# A nanobody against GpW

The binder covers a helical face of GpW, a protein from Alphaproteobacteria, together with part of its arginine-rich C-terminal tail. The helices offer a mixture of charged and hydrophobic side chains. The binder is a 119-residue nanobody (VHH), and both chains are numbered sequentially, without an antibody numbering scheme.

Target sequence: MSISSIIQIGGEDVDINAPCDVVTALKKRLIAVASGSSELIIRMGGEEVTFSKANVTQLKSLIADYEGQCARANGKGRQGRSRRLRFI

Starting binder: EVQLVESGGGLVQPGGSLRLSCAASGFGLSLYDMSWVRQAPGKGLEWVSYISLTSSVINYADSVKGRFTISRDNSKNTLYLQMNSLRAEDTASYYCARHNPTTGLLDVWGQGTLVTVSS

Structure prediction before any mutation:
Amino acid sequence: MSISSIIQIGGEDVDINAPCDVVTALKKRLIAVASGSSELIIRMGGEEVTFSKANVTQLKSLIADYEGQCARANGKGRQGRSRRLRFI
Amino acid sequence: EVQLVESGGGLVQPGGSLRLSCAASGFGLSLYDMSWVRQAPGKGLEWVSYISLTSSVINYADSVKGRFTISRDNSKNTLYLQMNSLRAEDTASYYCARHNPTTGLLDVWGQGTLVTVSS
Repeated sequence: MSISSIIQIGGEDVDINAPCDVVTALKKRLIAVASGSSELIIRMGGEEVTFSKANVTQLKSLIADYEGQCARANGKGRQGRSRRLRFI
Repeated sequence: EVQLVESGGGLVQPGGSLRLSCAASGFGLSLYDMSWVRQAPGKGLEWVSYISLTSSVINYADSVKGRFTISRDNSKNTLYLQMNSLRAEDTASYYCARHNPTTGLLDVWGQGTLVTVSS
């Protein structure tokens, strides 16, 4: 991974070019943000964005955007999205 | 207590329709990805349909695509599966299940509702 492509999501290093990993990192934090029990800080370079209960809708919009990117990446791998769901 | 309770199963003739409901309690349905999974008598589990927490991603197994529609009503904390053009091979117990946001694995299951399609 290039250091220039690494962002921090809640203190976790994530490659922005790996949209499925971005989705996973965001979904892990959504419940606590939506309940008001914590904030989510995303750092990219010198930029910082904070999500709290007050703007959780914006966090969900970000999740939907990266879900779309993840789906396109999986389509290029010639696997259906249903095949990547875990049932256990 | 976290719980999922399915309902709406029953006996139906081929070509008929049913709508299954899955009532969630103890958690907000709008915060979780959800799936329907079925198990035919004497067979293993078969994934049927998926809906993401934002409803921006929806998927179906090839065997049901075009006949089944997954949806959610977050105000009622309820997930639905509309099943049209039912076939004998759709006979199964149908389960709703919640995806764990960390692992992606199904971590909470309902008790299931039986759908029987026979003439």

All structures and binding changes here are computational predictions, not experimental observations. Each trial makes one mutation in the incumbent, the best binder so far, and is compared with it.

## CDR3 and the start of CDR2

Trial 1. What does T103Y do at a CDR3 position with no steady hold on the target?

Result: The mutation is disfavored by the calculation. The variant cannot be placed confidently, so there are no contacts to explain why.

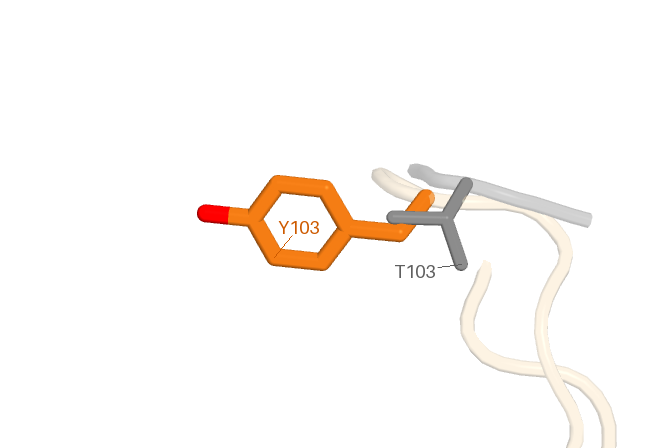
T103Y, with the old side chain gray and the new one orange; target residues, blue in these close-ups, are too distant to appear here. Only one of the repeated predictions is pictured each time, with dashes for its possible hydrogen bonds; the discussion ignores those that don't recur across predictions.

Trial 2. The binder's Y50, in CDR2, rests against target L85. How does Y50R fare?

Result: It ranks far lower, and no reliable pose emerges. A positive charge may be unwelcome so near target K27.

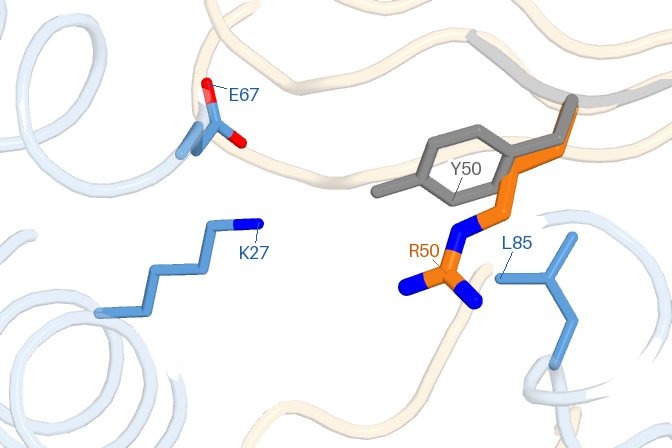
Y50R laid onto the earlier design's pose, with target K27, E67 and L85.

Trial 3. G104 in CDR3 makes no lasting target contact. Does G104S matter?

Result: The score hardly moves, and the incumbent stays. Serine finds no partner either, while the binder's P101 loses contact with target K27.

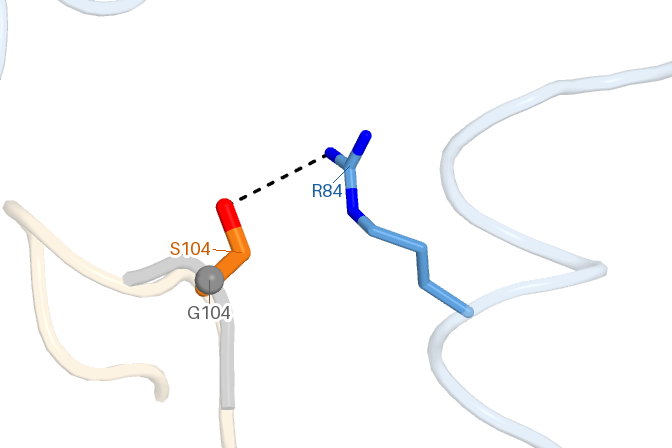
G104S with target R84.

Trial 4. S52 in CDR2 just grazes target E67. What follows from S52H?

Result: The predicted effect is strongly negative, and the pose is uncertain. The ring may be too bulky for a space that accommodates serine.

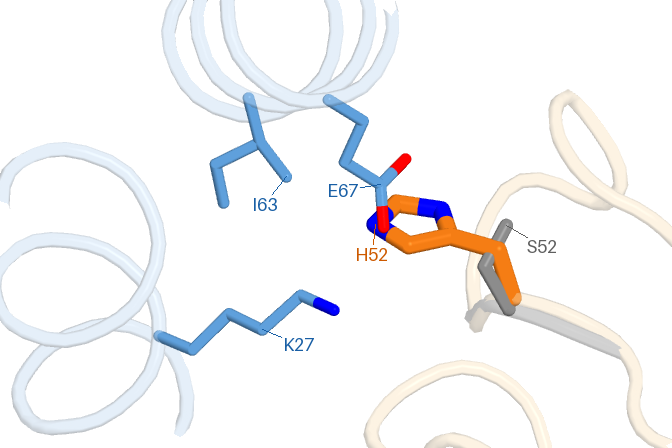
S52H laid onto the earlier design's pose, with target K27, I63 and E67.

Trial 5. L105 in CDR3 lies against I88, the target's last residue. What happens with L105E?

Result: The calculation favors it, and L105E joins the incumbent. Glutamate makes no steady contact, and the binder's W47 loses target L85, so the contacts do not explain the gain. Longer-range attraction to the positively charged tail is one possibility.

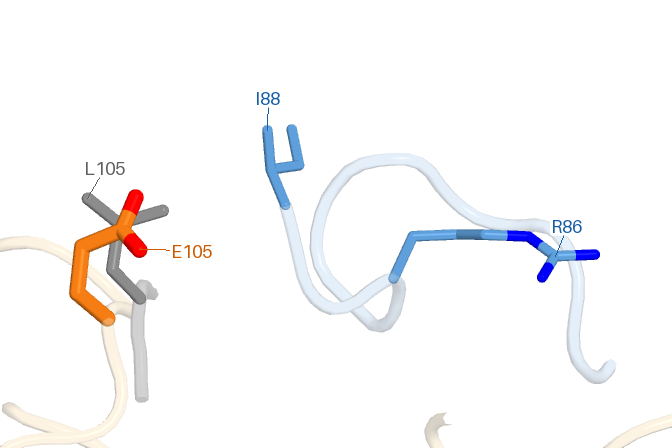
L105E with target R86 and I88.

## CDR2 and CDR1 against the helices

Trial 6. L53 in CDR2 nestles against target K27 and L30. How does its isomer compare in L53I?

Result: The variant is far inferior by the score and has no dependable pose. Isoleucine branches closer to the backbone, so shape probably matters here as well as hydrophobicity.

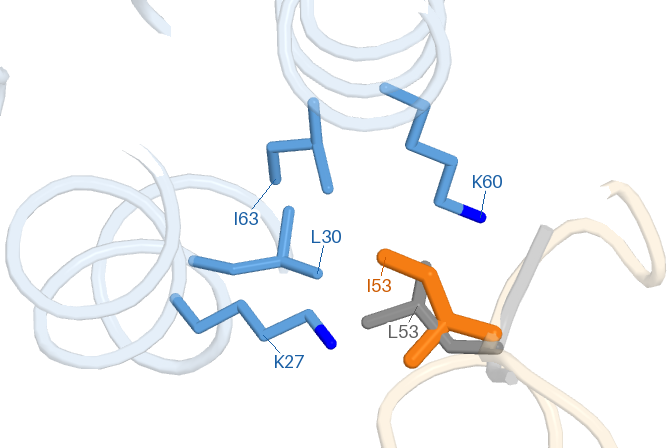
L53I with target K27, L30, K60 and I63.

Trial 7. T54 in CDR2 touches target A64 and hydrogen-bonds to target E67. What is the effect of T54V?

Result: It ranks lower. The binder shifts, and valine contacts target K60 and A64. It has a methyl in place of threonine's hydroxyl, so the lost hydrogen bond is the likely cost.

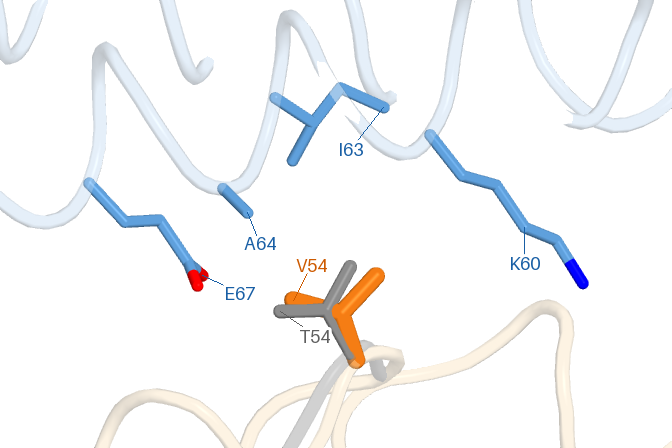
T54V with target K60, I63, A64 and E67.

Trial 8. S30 in CDR1 hydrogen-bonds to target K60. What does S30D bring?

Result: This design is superior by the score, and the incumbent now carries S30D/L105E. Aspartate forms a salt bridge with K60, plausibly helping by adding charge attraction to an existing polar contact.

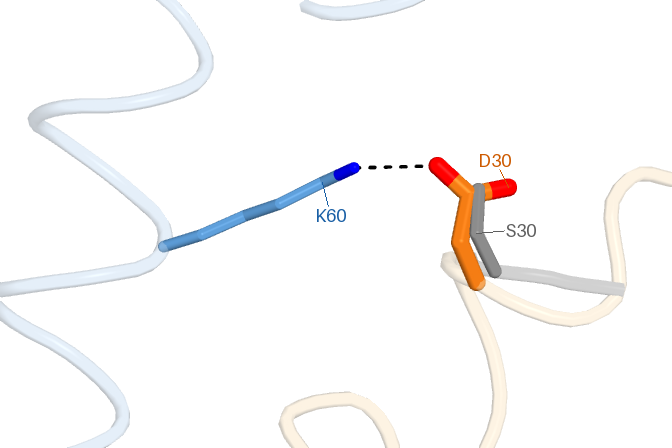
S30D with target K60.

## The end of CDR2 and the middle of CDR1

Trial 9. N59 in CDR2 brushes target F87. How is N59F judged?

Result: The predicted effect is negative. Phenylalanine does settle against target L85, so the contacts leave the decline unexplained.

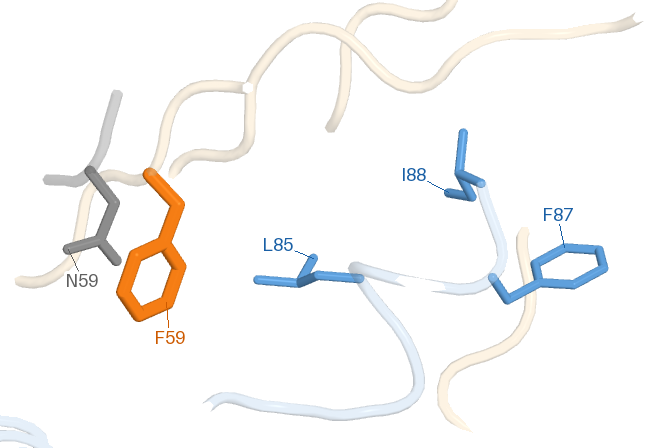
N59F with target L85, F87 and I88.

Trial 10. L31 in CDR1 covers a hydrophobic patch formed by target L30, I31 and A34. What changes with L31V?

Result: The calculation disfavors it. Valine keeps L30 and I31 but loses A34, suggesting that it is too short to cover the patch. New contacts from the binder's V37, L45 and W109 to target F87 do not make up the difference.

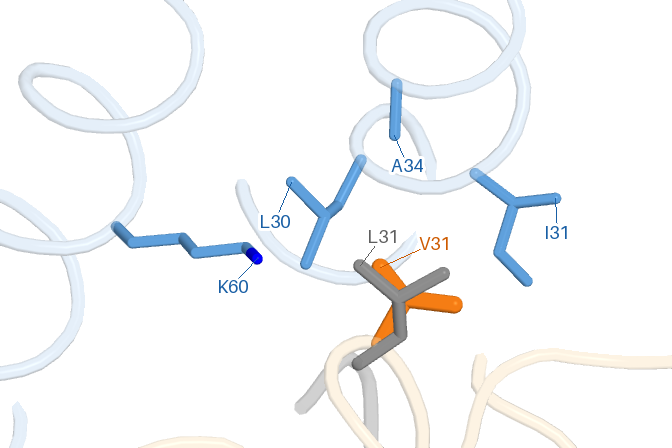
L31V with target L30, I31, A34 and K60.

Trial 11. What about L31D, which replaces the same leucine on that patch with an acid?

Result: It ranks much lower. The pose moves, and aspartate forms a salt bridge with target K60 but retains only I31 of the patch. As with valine, lost hydrophobic coverage is the probable cause, here perhaps compounded by a charge beside nonpolar surface.

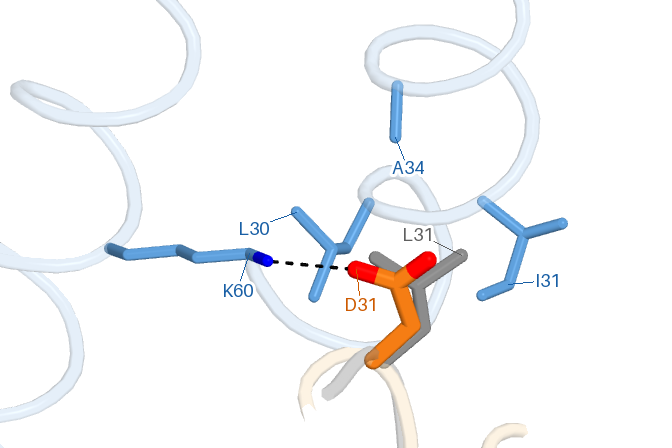
L31D with target L30, I31, A34 and K60.

## CDR3 and the edge of CDR2

Trial 12. H99 in CDR3 touches target L85 in the starting design but has no steady contact in the incumbent. What does H99Y do?

Result: The predicted effect is positive, making S30D/H99Y/L105E the incumbent. The binder repositions, and tyrosine packs against L85. Its larger ring probably reaches this leucine more readily.

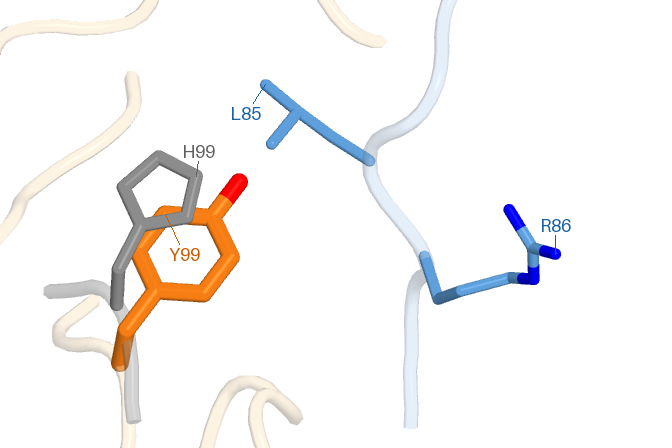
H99Y with target L85 and R86.

Trial 13. V57 in CDR2 leans on target E67. Where does V57L rank?

Result: It is about level with the incumbent and is not kept. Leucine loses the contact, which suggests that this packing contributes little.

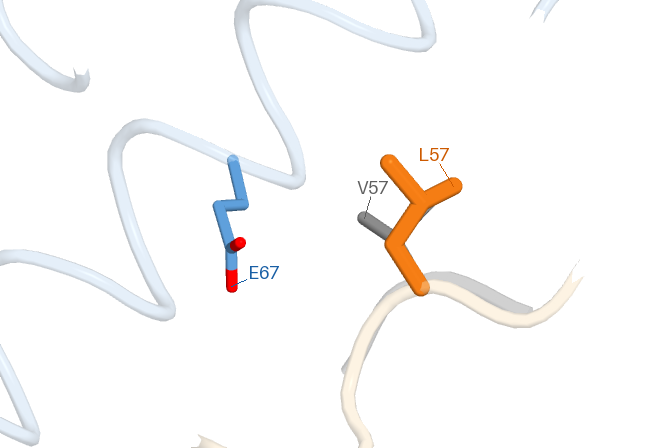
V57L with target E67.

Trial 14. T102 in CDR3 only skims target K28. What comes of T102Y?

Result: The calculation is essentially indifferent, so threonine stays. Tyrosine lies along K28 and hydrogen-bonds to its backbone. The cost of immobilizing and desolvating the groups involved may cancel these gains.

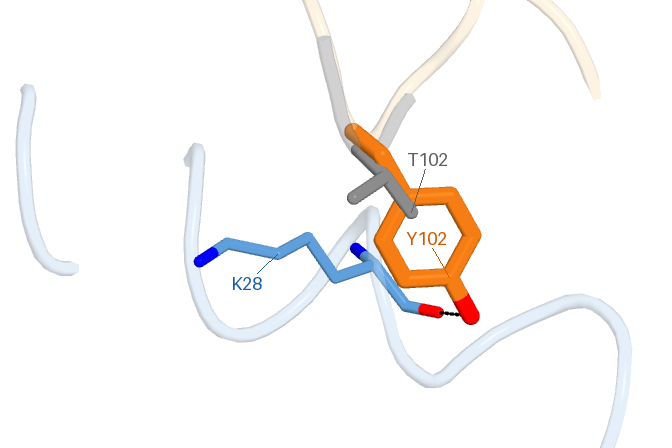
T102Y with target K28.

## CDR2 around target K27 and E67

Trial 15. The binder's Y50 now touches target K27 and L85 only lightly. What happens when Y50F removes its hydroxyl?

Result: The rank is practically unchanged, and tyrosine remains. Phenylalanine has no steady contact, so the hydroxyl and those light touches appear dispensable.

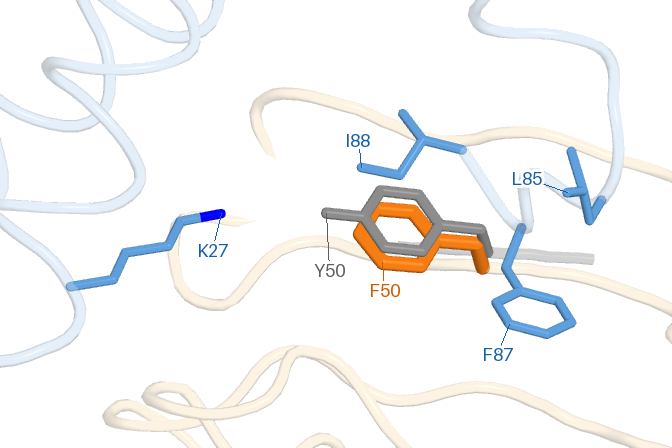
Y50F with target K27, L85, F87 and I88.

Trial 16. With Y50 still only grazing target K27 and L85, how does Y50R fare in the present incumbent?

Result: It is inferior by the score, though by less than in trial 2. Arginine sits close to target K27, the pose shifts, and the binder's D33 stops packing against that lysine. Charge repulsion would fit both arginine trials and the tolerance of neutral phenylalanine.

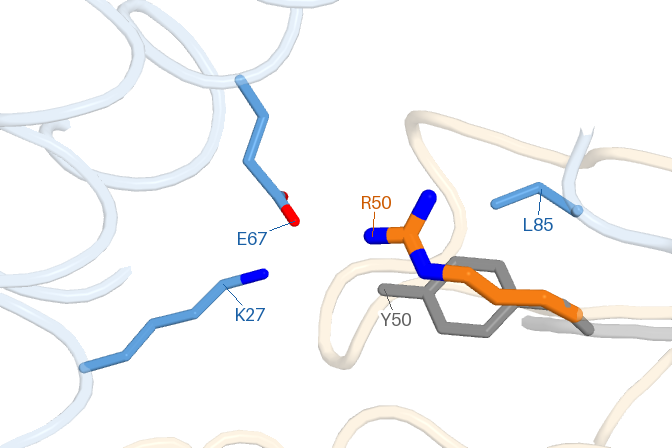
Y50R with target K27, E67 and L85.

Trial 17. The binder's T54 contacts target K60 and A64 and hydrogen-bonds to target E67. What does T54I do?

Result: The calculation strongly disfavors it. Isoleucine retains K60 and A64, and the binder's W47 gains target R81, but the hydrogen bond is gone. Valine shares that loss, and isoleucine's extra bulk may add to the penalty.

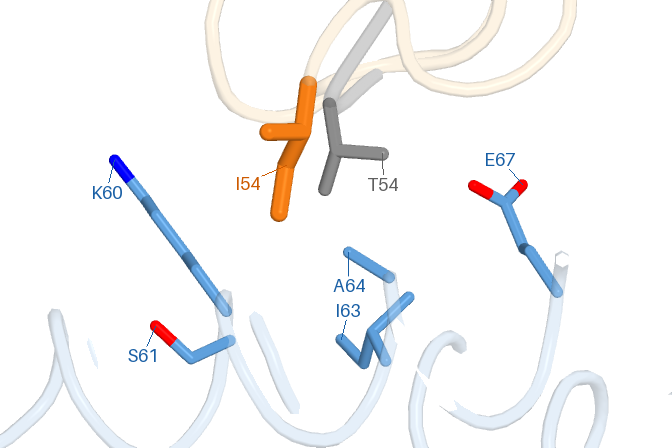
T54I with target K60, S61, I63, A64 and E67.

## The whole interface

The best design overall is S30D/H99Y/L105E. It ranks far above the starting binder, and its interface is predicted with confidence.

Final binder: EVQLVESGGGLVQPGGSLRLSCAASGFGLDLYDMSWVRQAPGKGLEWVSYISLTSSVINYADSVKGRFTISRDNSKNTLYLQMNSLRAEDTASYYCARYNPTTGELDVWGQGTLVTVSS

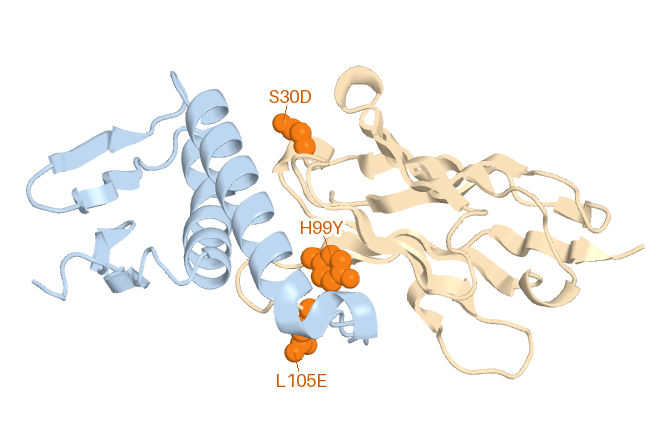
The final complex, with the target pale blue, the binder pale orange and the side chains that differ from the start as orange spheres.

On the helices, the predictions favor well-fitted hydrophobic side chains bordered by polar partners. Leucine suits binder position 31, over target L30 and A34, and position 53, against target K27 and L30. Target K60 is best served by an acid at binder position 30, while the binder's D33, never varied here, pairs with target K27. Target E67 accepts hydrogen bonds from the binder's S52, T54 and S56, and the trials support a small residue at 52 and a hydroxyl at 54.

Toward the tail, the predictions favor tyrosine at binder position 99, which joins framework W47 against target L85. They also favor glutamate at 105, for reasons that remain unclear.

The calculation argues against arginine at binder position 50, histidine at 52, isoleucine at 53, purely hydrophobic replacements at 54, and a shorter or acidic residue at 31. Aromatic rings at 59 and 103 also rank lower, and one at 102 gains nothing, so added bulk or contact is no guarantee of better predicted binding.